Reading substitutions in a minibinder against an archaeal nucleotidyltransferase domain protein

The target is a polymerase beta nucleotidyltransferase domain-containing protein from Archaea, possibly a single domain of it. Its binding site combines a partly hydrophobic helix face with an acidic strand and neighbouring loops.

Target sequence: MERVKYKIISIDELERAITNISKNHDEILLCYLYGSYVSGNKTEFSDIDIGIFLDNAFKKHYLYQVELSLEIEKEFDNKIEIDLCILNEATPRFLYNVIKSGQNIYSKEKKIQYEYEIRILYYYLDIKPMLDMYDKITIMEALKN

Starting binder, 63 residues: SEEKRKLIRKLRRFGVEYAEAERNGTSDGVTPEDRRQKVANFIDALVKLGAFDEALQVLEALQ

Here is the predicted structure of the unmutated complex.
Amino acid sequence: MERVKYKIISIDELERAITNISKNHDEILLCYLYGSYVSGNKTEFSDIDIGIFLDNAFKKHYLYQVELSLEIEKEFDNKIEIDLCILNEATPRFLYNVIKSGQNIYSKEKKIQYEYEIRILYYYLDIKPMLDMYDKITIMEALKN
Amino acid sequence: SEEKRKLIRKLRRFGVEYAEAERNGTSDGVTPEDRRQKVANFIDALVKLGAFDEALQVLEALQ
Repeated sequence: MERVKYKIISIDELERAITNISKNHDEILLCYLYGSYVSGNKTEFSDIDIGIFLDNAFKKHYLYQVELSLEIEKEFDNKIEIDLCILNEATPRFLYNVIKSGQNIYSKEKKIQYEYEIRILYYYLDIKPMLDMYDKITIMEALKN
Repeated sequence: SEEKRKLIRKLRRFGVEYAEAERNGTSDGVTPEDRRQKVANFIDALVKLGAFDEALQVLEALQ
């Protein structure tokens, strides 16, 4: 009954907001949109899933993730909900999924984006056979229950 | 203040999300070690802000 209704925004509006915020955030190199906003299943109850890749030399405050998400929300009068992931901390499988099914909405430089995506795809393909074997074993163990 | 209330709300939301992922053993894009540290950091931040009810909600989400 008291579900919070969010403003539905366009991807273009989000891109502009991230670009504007990035003017004061030299550490932000890339931003990806994923989840329901990319798949076309977004509703007034959907948060906006974004992943942000930071310069590795940047020493973020432990609340950086929270503070940046609030800064983005402020650009939309706090009528949206940002679910923000710092991609530098993300697992390989998650990164692969963000690159394959998500959408880049900000790049400080196109070269950074292409090198990042190529590195992730190459890394994931190199270890994928092992990950598939591990998943298969885990599924077989679950089925024994 | 308005800004303090928004910070408390966001800290609780992220904290509960990570705590539930820890309890359920589900992936949320970060390693289990980083996830546990985030939960601890968010509880600590909430306590420092005097948001004890919200800190308890995060802790309860672990159980």

On the target, Tyr62 and Leu63 lead into the helix bearing Gln65, Val66, Ser69, Leu70 and Glu73. The strand contributes Glu81 through Cys85, and loops supply Asp47, Asn78 and Glu89 through Thr91. The binder meets this surface with two helices and the loop between them.

All structures and outcomes here come from computation, and none has been measured. Each round alters the parent sequence, meaning the best design so far, and substitutions always refer to the binder.

1. Binder Arg9 forms salt bridges with target Glu73 and Glu81, Leu11 rests on target Val66, and Phe14 covers target Gln65, Val66 and Ser69. True or false: a variant with Arg9Leu, Leu11Phe and Phe14Tyr is predicted to bind about as well as the starting design? False; its predicted binding is far worse, and it is set aside. It cannot be placed reliably on the target. Lost charge pairing or crowding near target Val66 could be responsible, but the effects cannot be separated.

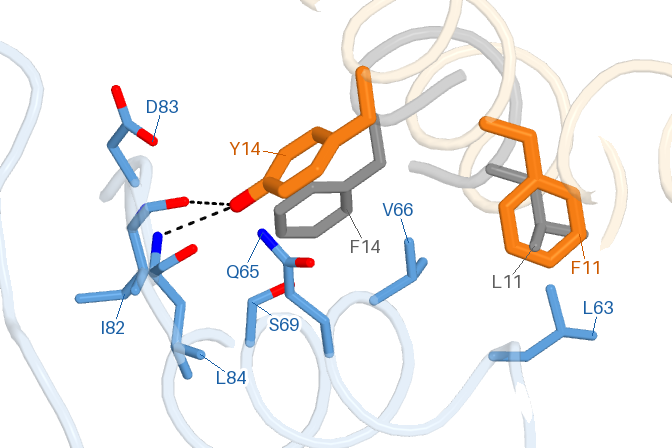
Phe14Tyr and Leu11Phe near target Leu63, Gln65, Val66 and Ser69, with old side chains gray, new ones orange and target residues blue. Each close-up shows one of several predicted models, with close polar atoms joined by dashes; some don't hold up in repeat predictions, and the text doesn't count them.

2. Binder Lys6, in the first helix, leans against target Asn78. Would Lys6Asp tighten or loosen the modelled grip? Probably neither, and the parent sequence stays. The aspartate only grazes target Leu70 and Asn78. Since reversing the charge matters so little, this position seems to contribute little electrostatically.

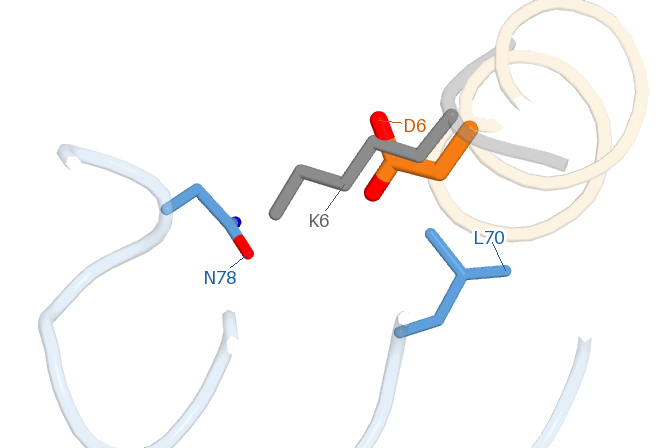
Lys6Asp beside target Leu70 and Asn78.

3. Binder Leu7 touches target Leu70, and Asn41 touches target Tyr62. Binder Lys10 lies across target Val66 and Leu70, pairs with Glu73 and Glu81, and hydrogen-bonds to the backbone of Ile82. Is predicted binding tighter or looser after Leu7Gln, Lys10Arg and Asn41Ser? Far looser, so none is kept. No dependable arrangement of the complex emerges. Arginine keeps the charge but may not fit where lysine does, and glutamine brings polarity to a hydrophobic contact, though no single substitution can be blamed.

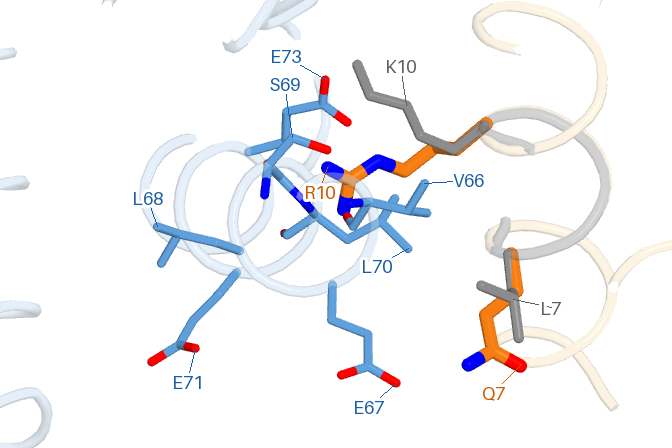
Lys10Arg and Leu7Gln, overlaid on the parent's pose, near target Val66, Leu70 and Glu73.

4. Binder Leu7 makes a hydrophobic contact with target Leu70. Is binding impaired by Leu7Val alone? Yes, the prediction is weaker binding, and leucine stays. The variant's position on the target is uncertain, so contacts cannot explain the result. Valine is shorter and less suited to a helix, which may matter with the interface as it stands in this parent.

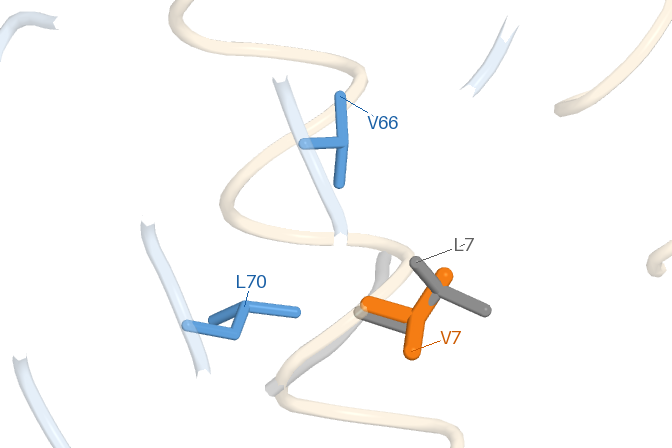
Leu7Val beside target Val66 and Leu70.

5. Binder Arg13, in the first helix, forms salt bridges with target Asp47 and Glu81 and lies against the latter. Which better describes the Arg13Trp variant, a stronger binder than the parent sequence or a weaker one? A far stronger one by prediction, and it becomes the parent. Tryptophan spreads over target Asp47, Glu81 and Asp83. Binder Lys10 also gains close contact with target Glu73, and binder Phe14 with target Asp83 and Leu84. A broad ring apparently serves this patch better than exposed salt bridges, whose benefit is often offset by competition from water.

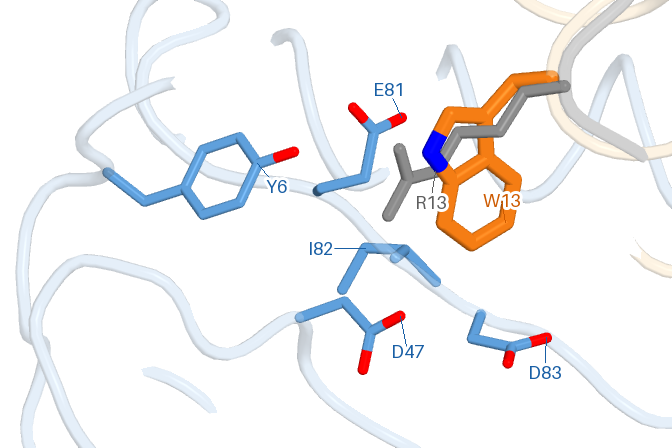
Arg13Trp with target Tyr6, Asp47, Glu81 and Asp83.

6. Binder Trp13 now covers target Asp47, Glu81 and Asp83. Does Trp13Phe improve predicted binding, or is it a liability? It is a liability, and tryptophan remains. Phenylalanine reaches target Glu81 and Asp83 but misses Asp47, while binder Phe14 loses target Asp83. In this parent, the smaller ring probably covers too little of the patch.

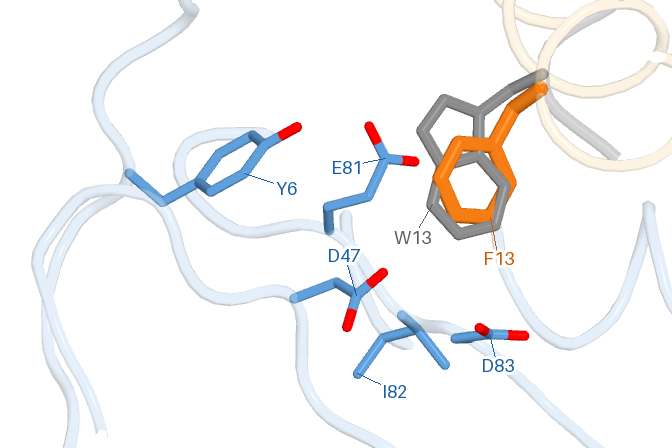
Trp13Phe with target Tyr6, Asp47, Glu81 and Asp83.

7. Binder Tyr18, late in the first helix, hydrogen-bonds to target Gln65. True or false: the Tyr18Asn variant and the parent sequence are expected to bind about equally? False; the variant is computed to bind far worse and is dropped. Asparagine makes no lasting contact with the target. It can form hydrogen bonds, but presumably lacks the reach that tyrosine's ring gives its hydroxyl.

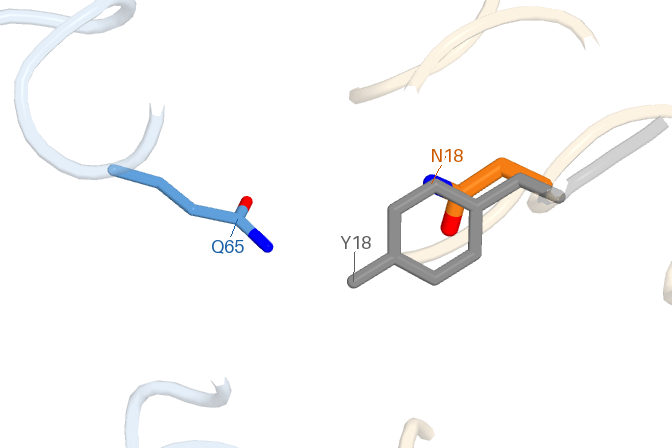
Tyr18Asn opposite target Gln65.

8. Binder Ala45, in the second helix, sits against target Leu63. Would Ala45Met tighten or loosen the grip on the target? It is predicted to loosen it, so alanine stays. Methionine touches target Tyr62 as well as Leu63, but binder Phe42 loses target Leu63 and binder Phe14 loses target Asp83. The long side chain may win its own contact by disturbing the fit of others.

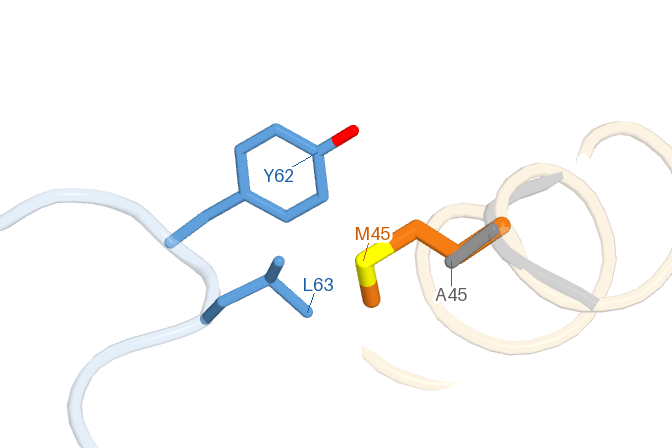
Ala45Met against target Tyr62 and Leu63.

9. Binder Arg9 pairs with target Glu73 and Glu81 from within the first helix. Should we expect tighter or looser binding after Arg9Pro? Looser, in the model, and the parent is unchanged. Proline holds no steady contact, although binder Leu7 gains target Val66 and Glu67, and binder Lys10 gains target Ser69. The lost salt bridges probably cost more than these gains repay, and proline, lacking a backbone amide hydrogen, may also distort the helix.

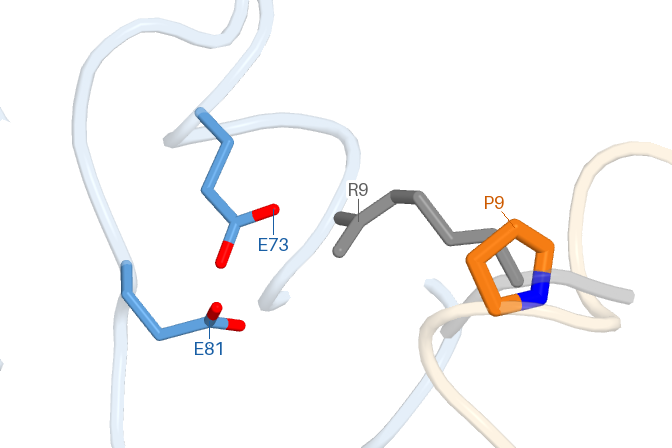
Arg9Pro facing target Glu73 and Glu81.

10. Binder Asp28 lies in the connecting loop and has no consistent contact with the target. Is binding impaired by Asp28Arg? Not at all; predicted binding is enhanced, and the substitution joins the parent sequence. Arginine forms a salt bridge with target Asp83, and binder Val30 meets target Glu89, though binder Phe14 slips off Asp83. Replacing a short acid with a long, positive side chain plausibly lets the loop use this acidic surface.

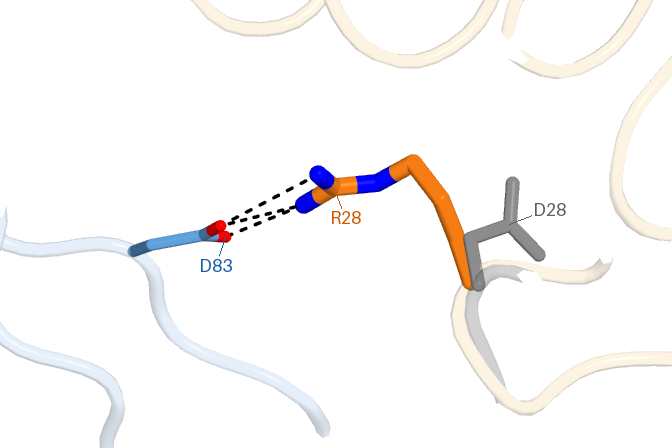
Asp28Arg near target Asp83.

11. Binder Lys6 contacts target Asn78, Leu11 now rests on target Leu63 and Val66, and Asp34, in the second helix, just brushes target Glu89. Is the variant with Lys6Leu, Leu11Ile and Asp34Leu better described as a stronger binder than its parent, or a weaker one? A stronger one, as computed, and all three are carried forward. Leu6 only skims target Leu70 and Asn78, Ile11 keeps the same partners, and Leu34 settles against target Glu89. Binder Ala45 also gains target Tyr62. Replacing an acid near Glu89 with a packing side chain is a plausible cause, but the credit belongs to the set.

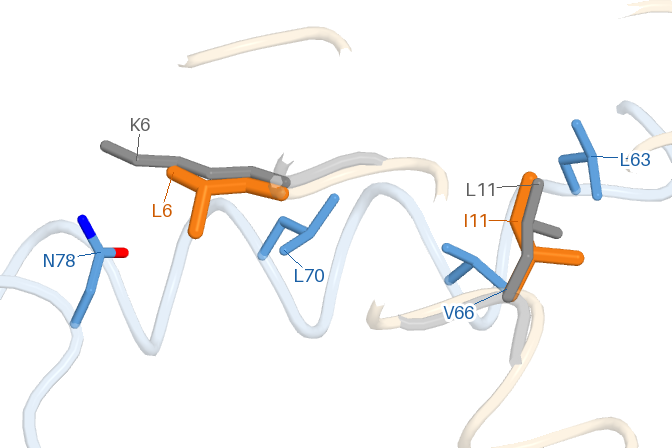
Leu11Ile and Lys6Leu with target Leu63, Val66, Leu70 and Asn78.

12. Binder Lys10 runs along target Val66, Leu70 and Glu73, with its charged tip engaging Glu73, Glu81 and the Ile82 backbone. Does Lys10Trp improve binding, or is it a liability? It is a severe predicted liability, and lysine stays. The model finds no trustworthy placement for the variant. A rigid, neutral ring cannot reproduce the salt bridges and is probably too wide for the space lysine occupies.

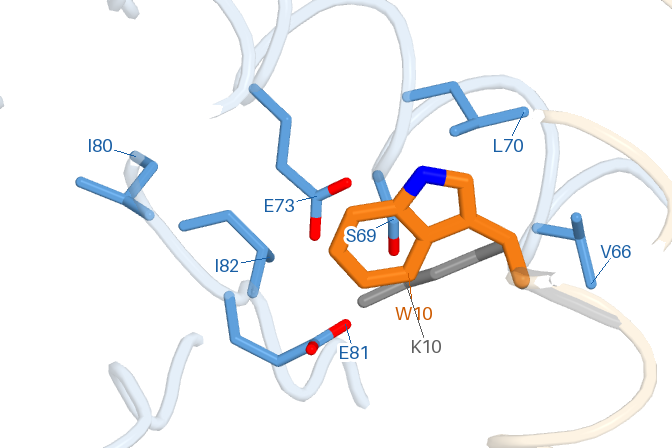
Lys10Trp, overlaid on the parent's pose, among target Leu70, Glu73, Glu81 and Ile82.

13. Binder Leu6 makes only glancing contact with target Leu70 and Asn78. True or false: Leu6Tyr leaves predicted binding about equal to the parent's? False; it comes out far worse, and leucine is retained. No reliable bound arrangement is found, and the old contacts do not explain so large a drop. Because lysine, aspartate and leucine are all accommodated here, the bulk of the aromatic ring is a possible cause.

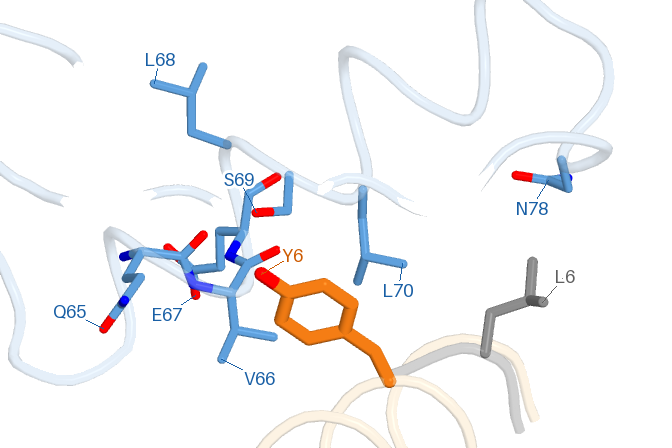
Leu6Tyr, overlaid on the parent's pose, with target Val66, Leu70 and Asn78.

14. Binder Leu7 still rests on target Leu70. Would Leu7Val, made in the present parent sequence, tighten or loosen the predicted grip? Likely neither, and the parent stands. Valine keeps the contact with target Leu70. The same substitution is harmful in round 4, which suggests that the interface built since then can absorb a shorter side chain here.

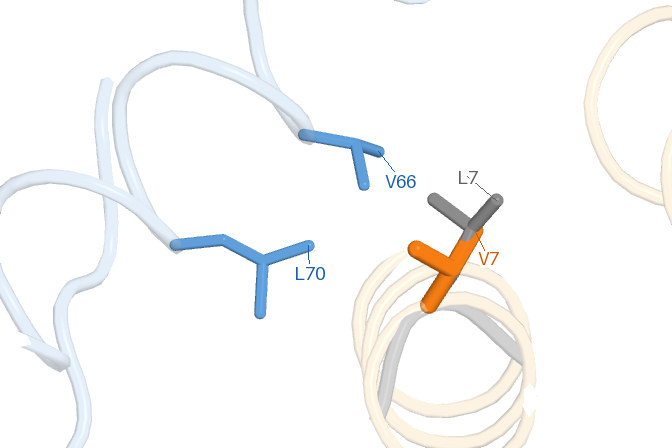
Leu7Val next to target Val66 and Leu70.

15. Binder Lys10 links the target helix, at Val66, Leu70 and Glu73, to the target strand, at Glu81 and Ile82. Is modelled binding tighter or looser after Lys10Ser? Much looser, so the substitution is discarded. Serine retains only the contact with target Leu70, losing the salt bridges and the backbone hydrogen bond. So small a residue is unlikely to clash, which points to the loss of lysine's own interactions.

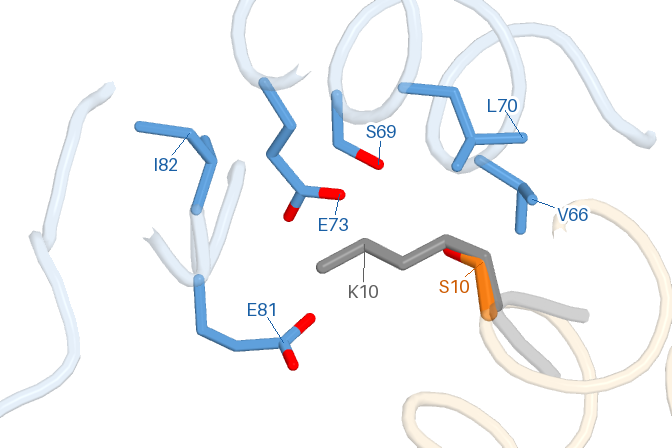
Lys10Ser among target Val66, Leu70, Glu73, Glu81 and Ile82.

16. Binder Trp13 covers target Asp47, Glu81 and Asp83, Glu17 sits near the like charge of target Asp83, and Asn41 touches target Tyr62. Is binding impaired by Trp13Phe, Glu17Lys and Asn41Asp together? No, it is predicted to be preserved, though without a gain the parent stays. Phe13 keeps tryptophan's partners this time, Lys17 forms a salt bridge with target Asp47, and Asp41 still meets target Tyr62. The new charge pair may offset the cost of the smaller ring seen in round 6, but the parent has also changed since then.

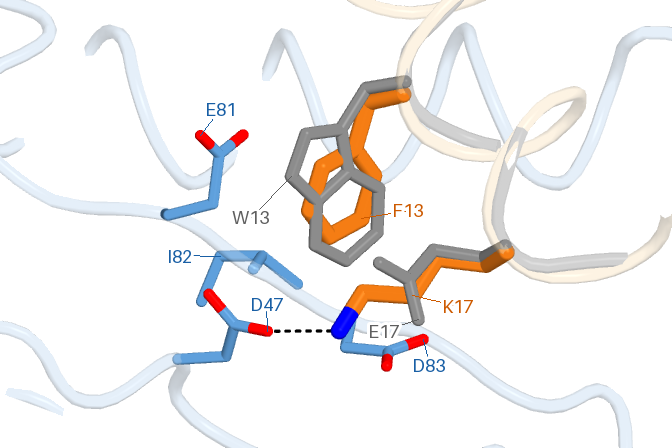
Trp13Phe and Glu17Lys with target Asp47, Glu81 and Asp83.

17. Binder Lys10 has hydrophobic contacts with target Val66 and Leu70, alongside its polar bonds to target Glu73, Glu81 and Ile82. Which better describes the Lys10Leu variant, a stronger binder than the parent or a weaker one? A far weaker one in the prediction, and it is not kept. Its bound position is unresolved. Leucine might satisfy the hydrophobic neighbours, but it offers nothing to the acids or the backbone, so the position seems to need the amino group too.

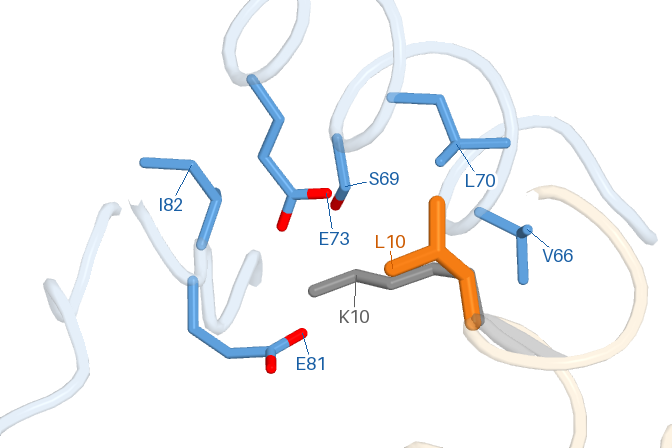
Lys10Leu, overlaid on the parent's pose, near target Val66, Leu70, Glu73 and Glu81.

18. Binder Ala45 now touches both Tyr62 and Leu63 of the target. Does Ala45Val improve binding, or is it a liability? Neither; the computed effect is neutral, and alanine remains. Valine contacts the same target residues. Taken with the methionine result, this suggests room for a modestly larger side chain, with no reward for the added bulk.

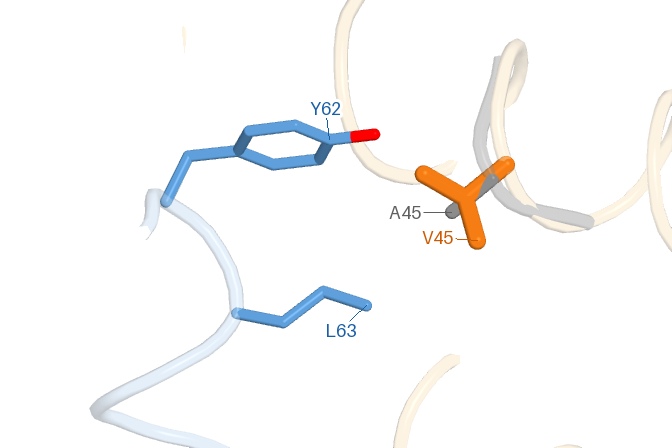
Ala45Val against target Tyr62 and Leu63.

19. In the current parent, binder Phe14 spans target Gln65, Val66, Ser69, Asp83 and Leu84. In the binder's second helix, Gln37 has no stable partner and Asn41 touches target Tyr62. True or false: a variant with Phe14Ala, Gln37Arg and Asn41Glu is predicted to bind about as well as the parent sequence? False; it is predicted to bind worse and is set aside. Ala14 scarcely reaches target Val66, Arg37 finds no steady partner, and Glu41 stays on target Tyr62. Binder Glu17 also comes near the like charge of target Asp47. The gap left by the ring is the likeliest cause, although Phe14Ala is not tested alone.

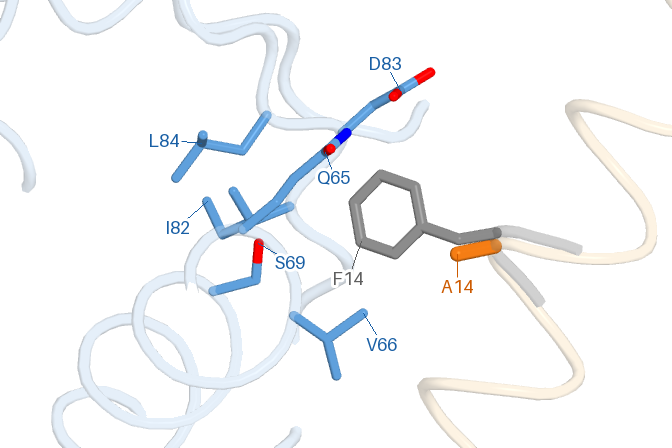
Phe14Ala with target Gln65, Val66, Ser69, Asp83 and Leu84.

The best design overall is the one from round 11. It carries Lys6Leu, Leu11Ile, Arg13Trp, Asp28Arg and Asp34Leu, has a confidently modelled interface, and is predicted to bind far better than the start.

Final sequence: SEEKRLLIRKIRWFGVEYAEAERNGTSRGVTPELRRQKVANFIDALVKLGAFDEALQVLEALQ

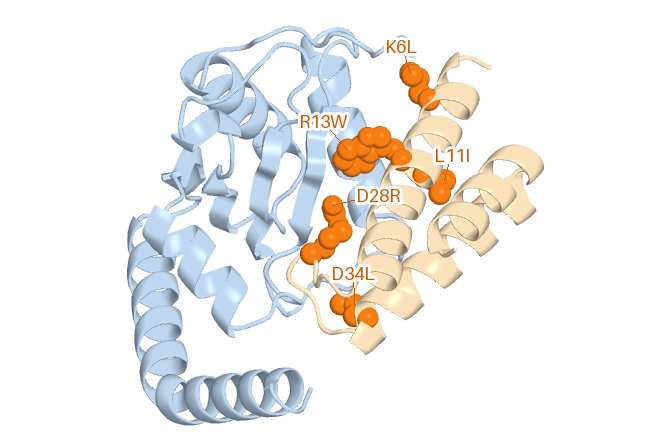
The whole final complex, with the target pale blue, the binder pale orange and the side chains that differ from the start as orange spheres.

The predictions favor a binder whose first helix ties the target's helix to its acidic strand. Binder position 10 calls for lysine, whose hydrocarbon stem lies on target Val66 and Leu70 while its tip reaches Glu73, Glu81 and the Ile82 backbone. Position 13 prefers a broad aromatic over target Asp47, Glu81 and Asp83, with tryptophan the best supported choice. Binder Tyr18 supplies a long-reaching hydrogen bond to target Gln65. Binder Arg9 and Phe14 also look worth keeping, although that evidence comes from a proline and from combined substitutions.

Around this core, the predictions favor arginine at binder position 28, facing target Asp83, and aliphatic side chains at positions 7 and 11, against target Leu70, Val66 and Leu63. In the binder's second helix, position 45 suits a small residue, and leucine at 34 is favored as part of a set. Binder Gly29, Lys38 and Phe42 contact the target in both the first and final designs, but are never varied.

The changes to avoid, by prediction, are replacing binder Lys10, shortening Tyr18, and placing proline at position 9, tyrosine at 6 or methionine at 45. Valine at 7 and phenylalanine at 13 are tolerated in one setting and costly in another, so each needs judging in the sequence that will carry it.